A nanobody against a Streptomyces peptidoglycan binding-like domain

The target was a peptidoglycan binding-like domain-containing protein from Streptomyces, possibly a single domain of it.

Target sequence: MRDPTAPPALGRGDRGPDVVELELRLTQLGLYGRQPRGTYNEGVEDAVMRYQWTRGIRPDDYGVYDAETRQRLESETTAP

Starting nanobody: QVQLVESVGGLVQPGDSLRLSCAASGPTDSIHLTAWFRQVPGKEREFVSHITRSGDTYYADSVEGRFTISRDSAKRTVYLQMNTLAPEDTAAYYCAALVRIILGPGSYIIKESWGQGTLVTVSS

Modelled complex:
């Protein structure tokens, strides 16, 4: 069953505060070292892929910040 | 499609070194990153190391300082140098890649490609 209240996935080209939060959470784990810009560019995509692989997450599209990836990342980090 | 073939592993003594290679064929320019994973029977496959297209390297905590991943682009080969091996390193080692597959203009997905695996045994 799909949760209708889940945030939509983030991917290449997305912008905004949700991307800033993602960048900051990845930084907490040492997977992202650049200043947050709020743009889901190749660097963010690469960091999400690395997170997914290191945690054993096997998504349909690597580098997409989907619900499973978000849930796992939020469980390991604090809200910035 | 990208194909990955690991070198033959081996049986070694504790403290020994061993180097694995992963030869890639096909459209290897499509590879975004290449990784080594390992699996102990009865357990889930675990991340060991990866190297990005730009050459950045990353390691699992359990192997950092002992293992080194590297790439020879001319030979289309990624290596895993394993030093100071211990019985806990005994596993099937798999080479894997994330490959960019172009679906059309401005459209692509990233999918996995896996080698067949090779056994490394460190005697106890």
């Amino acid at each position: 069953m799909r949760d209708p209240t889940a945030p939509p996935a983030l991917g290449r080209g997305d912008r905004g505060p949700d991307v800033v939060e993602l960048e900051l959470r990845l930084t907490q784990l040492g997977l992202y070292g650049r200043q947050p810009r709020g743009t889901y560019n190749e660097g963010v995509e690469d960091a999400v892929m690395r997170y997914q692989w290191t945690r054993g997450i096997r998504p349909d599209d690597y580098g997409v910040y989907d619900a499973e990836t978000r849930q796992r990342l939020e469980s390991e980090t604090t809200a910035p | 499609q990208v194909q990955l073939v690991e070198s033959v592993g081996g049986l070694v003594q504790p403290g020994d070194s061993l180097r694995l290679s992963c030869a890639a064929s096909g459209p290897t320019d499509s590879i975004h990153l290449t990784a080594w994973f390992r699996q102990v029977p009865g357990k889930e496959r675990e991340f060991v190391s990866h190297i990005t297209r730009s050459g950045d390297t990353y390691y699992a905590d359990s192997v950092e300082g002992r293992f080194t991943i590297s790439r020879d682009s001319a030979k289309r080969t990624v290596y895993l140098q394993m030093n100071t091996l211990a019985p806990e390193d005994t596993a099937a080692y798999y080479c894997a890649a994330l490959v960019r597959i172009i679906l059309g203009p401005g459209s692509y997905i990233i999918k996995e490609s896996w080698g067949q695996g090779t056994l490394v045994t460190v005697s106890s």

The site comprised the target's helical residues Glu42, Glu45, Asp46, Ala47, Met49, Arg50, Trp53 and Thr54, and its loop residues Arg12, Leu31, Arg58, Asp60, Asp61 and Tyr62. Numbering runs sequentially along each chain, without an antibody scheme. Every structure and binding outcome here was computed, and none was measured. Each candidate carried swaps made in the incumbent, the best binder up to that point.

1. What H50W did to predicted binding, relative to the starting design, was improve it. In CDR2, His50 had rested against target Arg50. Tryptophan kept that contact, reached target Leu31 and hydrogen-bonded to target Thr54, so its larger ring probably made fuller use of the surface. This candidate became the incumbent.

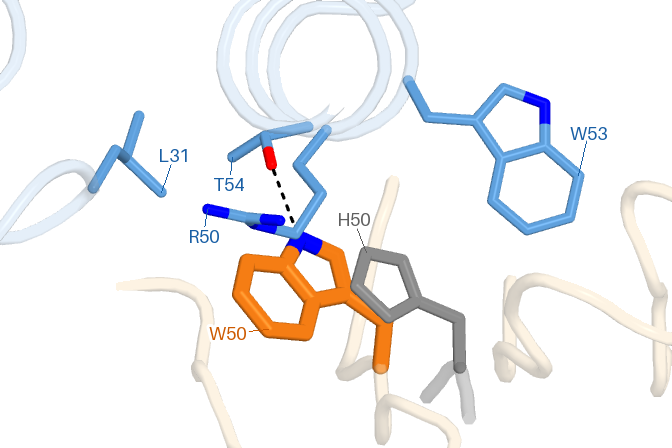
H50W, with the old side chain in gray, the new one in orange, and target Leu31, Arg50, Trp53 and Thr54 in blue. In every panel, a dashed line is a polar contact in that particular model; the text counts only contacts that most of the models share.

2. L98G was classified as strongly reducing predicted affinity. Leu98 in CDR3 had lain against target Met49, Trp53 and Tyr62, and with glycine no reliable binding pose emerged. Removing the side chain presumably left this hydrophobic patch uncovered.

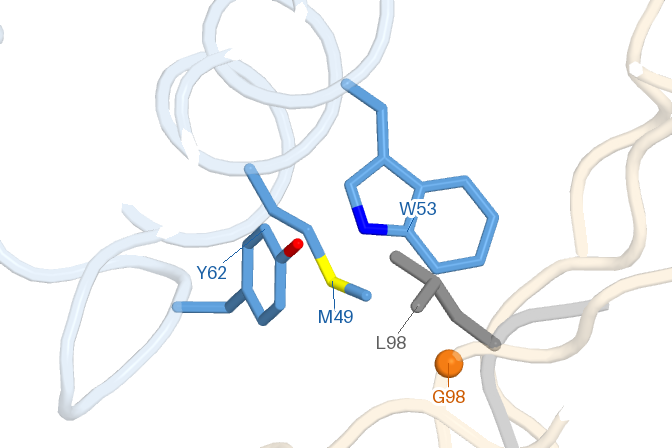
L98G beside target Met49, Trp53 and Tyr62.

3. The predicted affinity class for Y58A was compromised. Tyr58 in CDR2 had hydrogen-bonded to the backbone of target Leu29 and leaned on target Leu31 and Thr54. Alanine, apparently too short, made no lasting contact, and binder Trp50 also lost its Leu31 contact and Thr54 hydrogen bond.

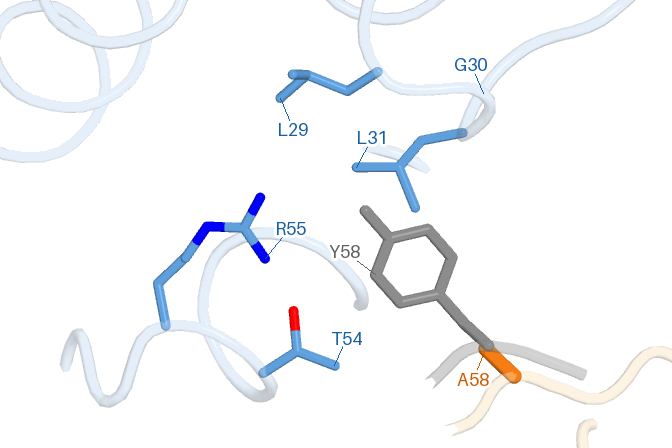
Y58A near target Leu29, Leu31 and Thr54.

4. The effect of L33G, L98A and I110V on modelled binding, judged against the incumbent, was a large reduction. Leu33 in CDR1 had touched target Arg50 and Trp53, while Leu98 and Ile110 in CDR3 had shared target Met49 and Tyr62. No dependable pose remained. All three swaps trimmed hydrophobic side chains, and their effects could not be separated.

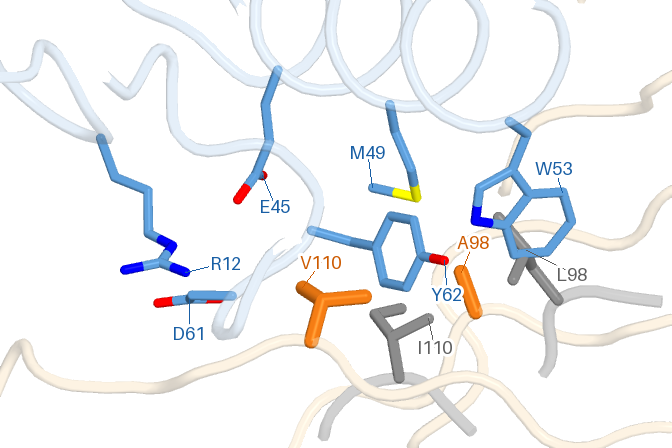
I110V and L98A with target Met49, Trp53 and Tyr62.

5. With L33R, Y58W and Y108F, the binder's predicted hold loosened sharply, and its placement became uncertain. The swaps put a positive charge where Leu33 had met target Arg50, enlarged the ring at binder position 58, and removed the hydroxyl with which Tyr108 in CDR3 could hydrogen-bond to target Glu45. Any of these might have contributed.

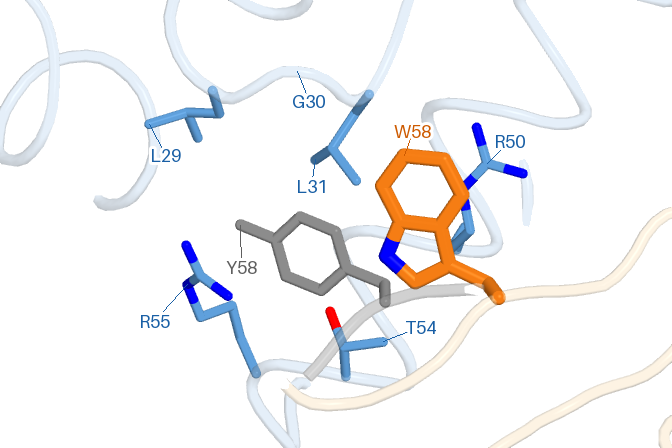
Y58W near target Leu29, Leu31 and Thr54.

6. What I110S did to predicted binding was reduce it. Ile110 had covered target Met49 and Tyr62, whereas the serine candidate had no trustworthy pose. A small polar side chain seemed a poor match for those largely nonpolar partners.

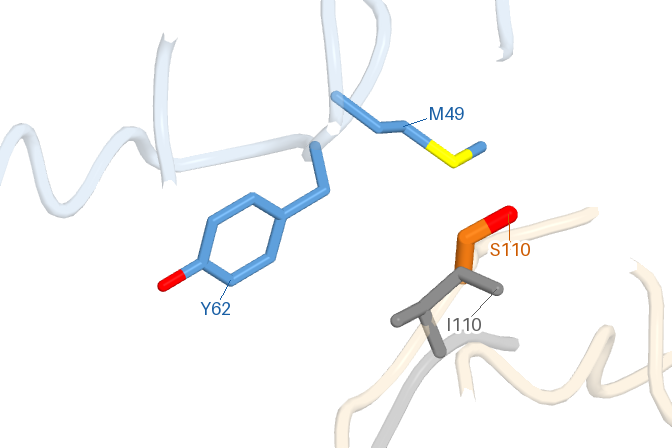
I110S beside target Met49 and Tyr62.

7. L33M was classified as roughly neutral for predicted affinity. Methionine met target Arg50 and Trp53 as leucine had, suggesting some tolerance among hydrophobic side chains. Binder Asp56 gained a salt bridge to target Arg50, and binder Trp50 lost touch with target Leu31. The incumbent kept Leu33.

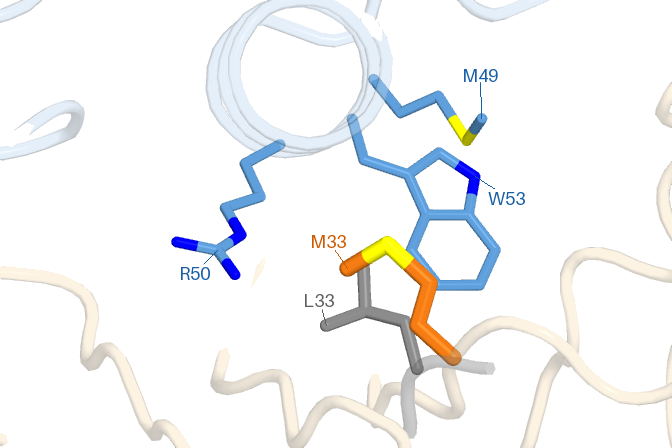
L33M with target Met49, Arg50 and Trp53.

8. The predicted affinity class for Y58L was compromised. Leucine only grazed target Leu31 and Thr54 and could not replace tyrosine's hydrogen bond to the target's Leu29 backbone. Taken with Y58A, this suggested that the position benefited from tyrosine's reach, ring or hydroxyl.

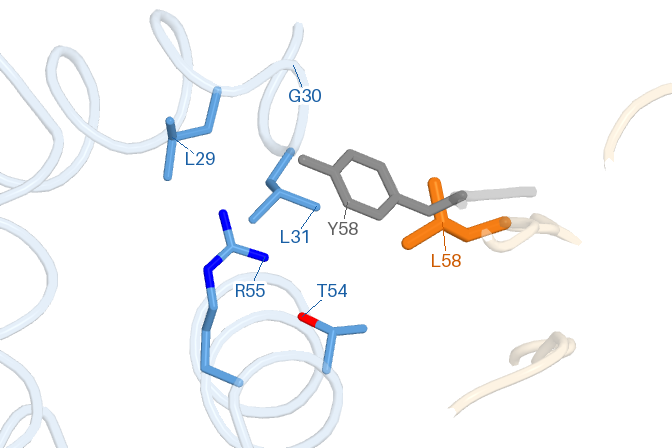
Y58L near target Leu29, Leu31 and Thr54.

9. The effect of H32R on modelled binding was a large improvement. His32 in CDR1 had hydrogen-bonded to target Asp46 and touched target Met49. Arginine retained Met49 and formed salt bridges with target Glu42, Glu45 and Asp46. Pairing a long, positive side chain with this acidic cluster evidently outweighed the nearby like charge of target Arg12. The swap joined H50W in the incumbent.

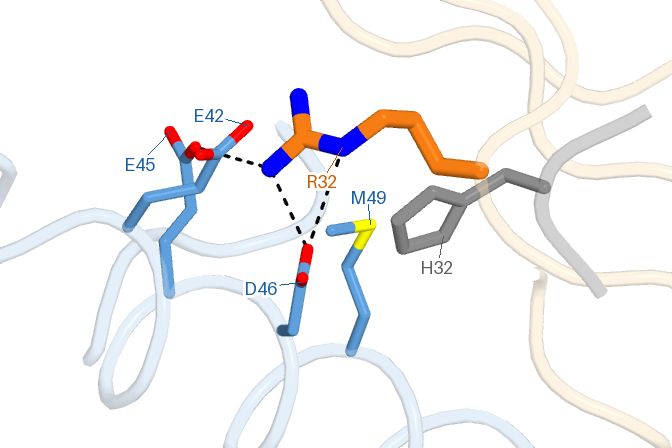
H32R facing target Glu42, Glu45, Asp46 and Met49.

10. With E112A, the predicted hold tightened. Glu112 in CDR3 had formed a salt bridge with target Arg58 and a hydrogen bond with target Tyr62, while alanine merely rested on Tyr62. However, binder Ile109 now touched target Asp61, and binder Ile110 gained a backbone hydrogen bond to Asp61 and contact with target Glu45. The loop may have settled better without glutamate, although binder Trp50 slipped off target Leu31. The swap was carried forward.

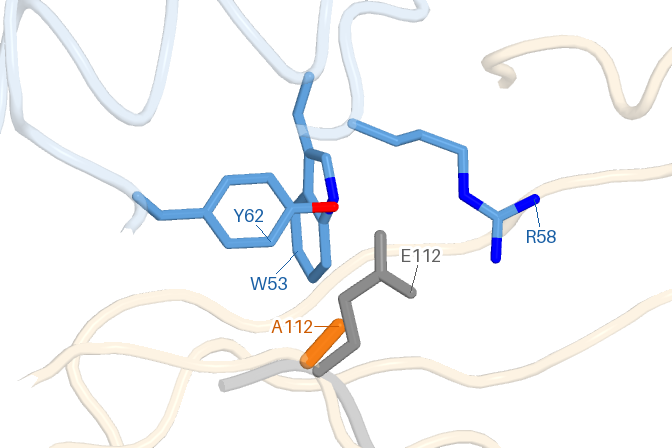
E112A near target Trp53, Arg58 and Tyr62.

11. What R32Y did to predicted binding was reduce it greatly. Arginine's salt bridges to target Glu42, Glu45 and Asp46 were unavailable to tyrosine, and no convincing pose was found. Besides lacking the charge, the bulky ring may have fitted badly.

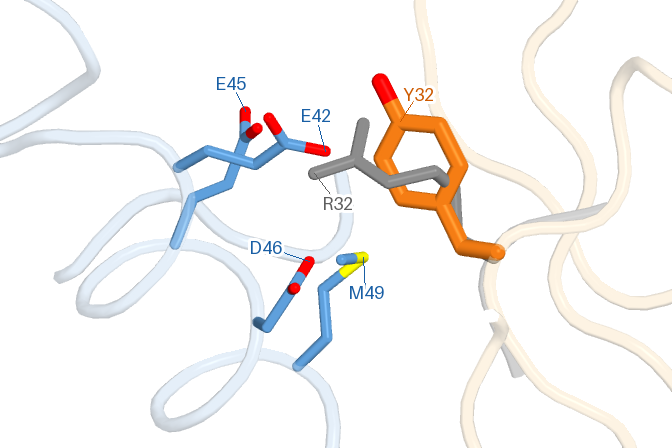
R32Y facing target Glu42, Glu45, Asp46 and Met49.

12. The combination of L98R, Y108F and I110L was classified as strongly reducing predicted affinity, with no reliable pose. It brought charge to the target's Met49, Trp53 and Tyr62 patch, removed the hydroxyl facing target Glu45, and reshaped binder residue 110, whose backbone had bonded to target Asp61 and Tyr62. Burying arginine was a plausible cause, but was not isolated.

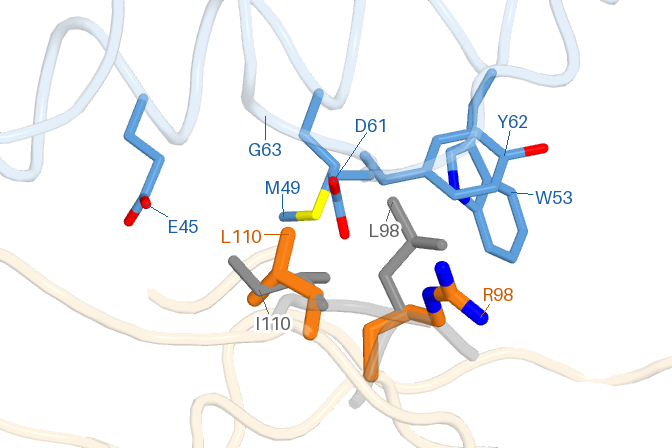
I110L and L98R with target Glu45, Met49, Trp53, Asp61 and Tyr62.

13. The predicted affinity class for R32P was compromised. Proline kept contact with target Met49 but gave up the salt bridges. Binder Arg100 paired with target Glu45 instead, though close to target Arg12, and perhaps partly compensated. Since uncharged proline cost less than tyrosine, charge alone could not explain both results.

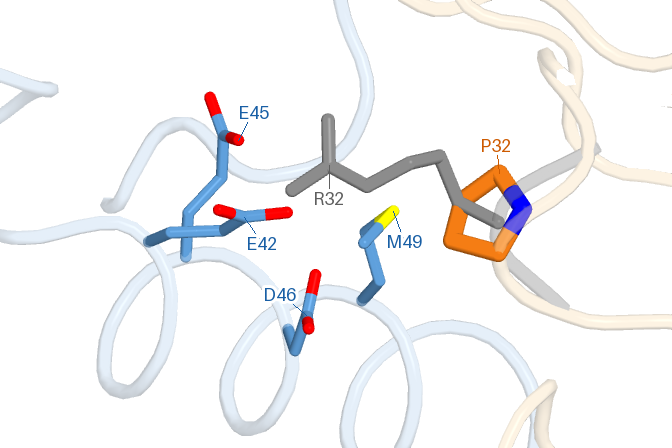
R32P facing target Glu42, Glu45, Asp46 and Met49.

14. The effect of L98V on modelled binding was a large reduction. Where leucine had spanned target Met49, Trp53 and Tyr62, valine left the pose unresolved, as glycine had. Hydrophobicity alone seemed insufficient, and leucine's length and shape probably mattered.

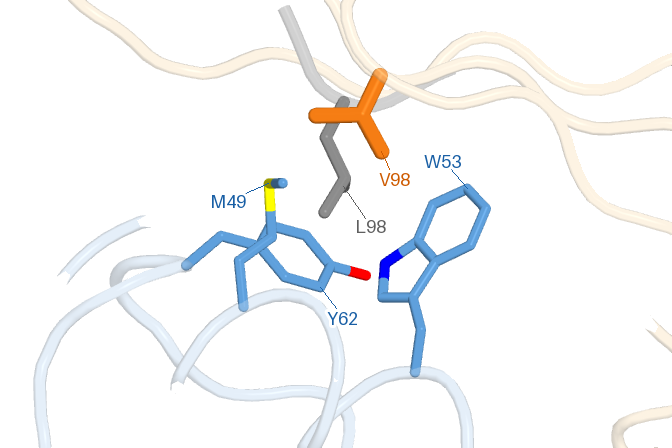
L98V beside target Met49, Trp53 and Tyr62.

15. With the reversion W50H, the predicted hold loosened. Histidine still touched target Arg50 but lacked tryptophan's hydrogen bond to target Thr54. Tryptophan's advantage had thus persisted after Arg32 and Ala112 entered the binder.

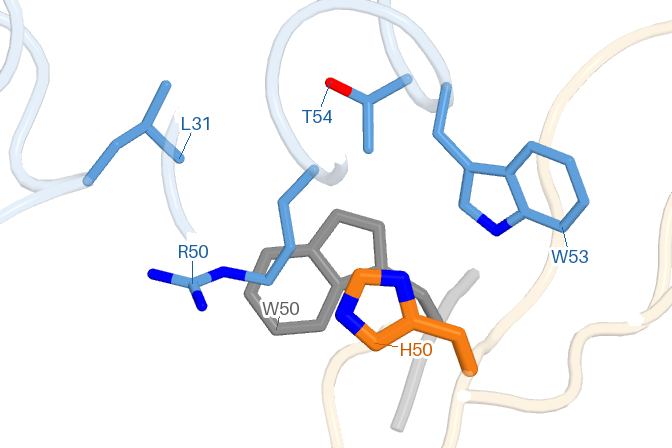
W50H with target Leu31, Arg50, Trp53 and Thr54.

16. What L33I, W50D and T52M together did to predicted binding was improve it. Ile33 lay against target Met49 and Trp53, where leucine had met Arg50 and Trp53. Asp50 traded tryptophan's hydrogen bond to target Thr54 for one to Trp53 and a salt bridge with target Arg50. In CDR2, Thr52 had barely reached that arginine, whereas Met52 settled against both it and target Asp46. Binder Asp56 and Tyr58 also engaged the arginine, while binder Ala96 left target Trp53. Surrounding target Arg50 with acidic and nonpolar groups may have helped, but no single swap could be credited. All three entered the incumbent.

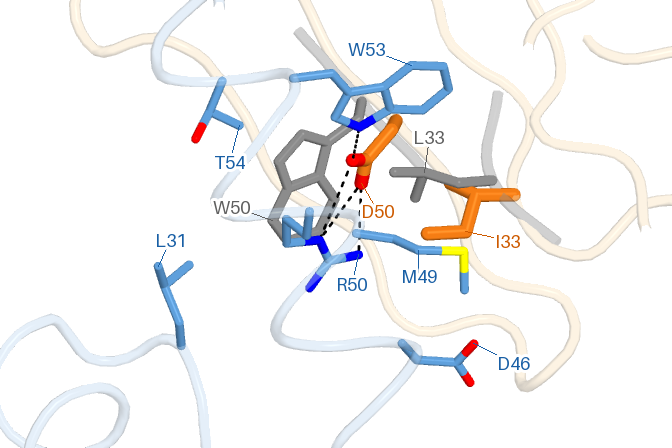
L33I and W50D with target Met49, Arg50, Trp53 and Thr54.

17. A35L was classified as reducing predicted affinity. At this CDR1 position, alanine and leucine both touched target Trp53, but with leucine, binder Ala112 lost contact with target Tyr62. The extra bulk added no partner and may have crowded the interface, so Ala35 stayed.

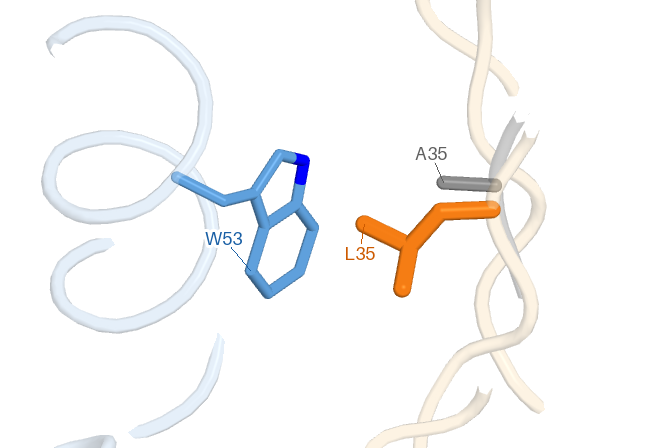
A35L beside target Trp53.

The best design was candidate 16, carrying H32R, L33I, H50D, T52M and E112A relative to the start. Its interface was modelled with confidence, and its predicted binding was far better than the starting nanobody's.

Final nanobody: QVQLVESVGGLVQPGDSLRLSCAASGPTDSIRITAWFRQVPGKEREFVSDIMRSGDTYYADSVEGRFTISRDSAKRTVYLQMNTLAPEDTAAYYCAALVRIILGPGSYIIKASWGQGTLVTVSS

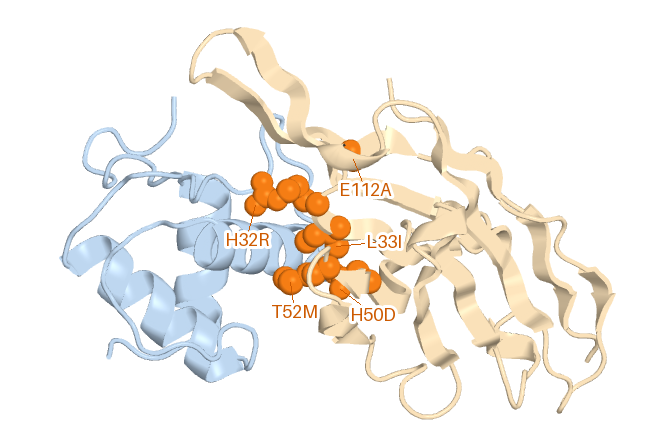
The final complex, with the target in pale blue, the binder in pale orange, and side chains that differ from the start as orange spheres.

The predictions favored hydrophobic cover over the target's Met49, Trp53 and Tyr62, supplied by binder Leu98 and Ile110 and an aliphatic residue at 33, with framework Phe37 and Phe47 also against Trp53. They favored arginine at binder position 32, facing the target's acidic Glu42, Glu45 and Asp46, and tyrosine at 58, beside target Leu31 and Thr54. Binder position 50 did better with a side chain that added a polar bond: tryptophan, or aspartate paired with target Arg50 when accompanied by Ile33 and Met52. Alanine suited binder positions 35 and 112, even at the cost of a salt bridge at the latter.

The predictions argued against shortening binder Leu98, putting serine at 110, replacing Tyr58 with alanine or leucine, exchanging Arg32 for tyrosine or proline, and enlarging Ala35 to leucine.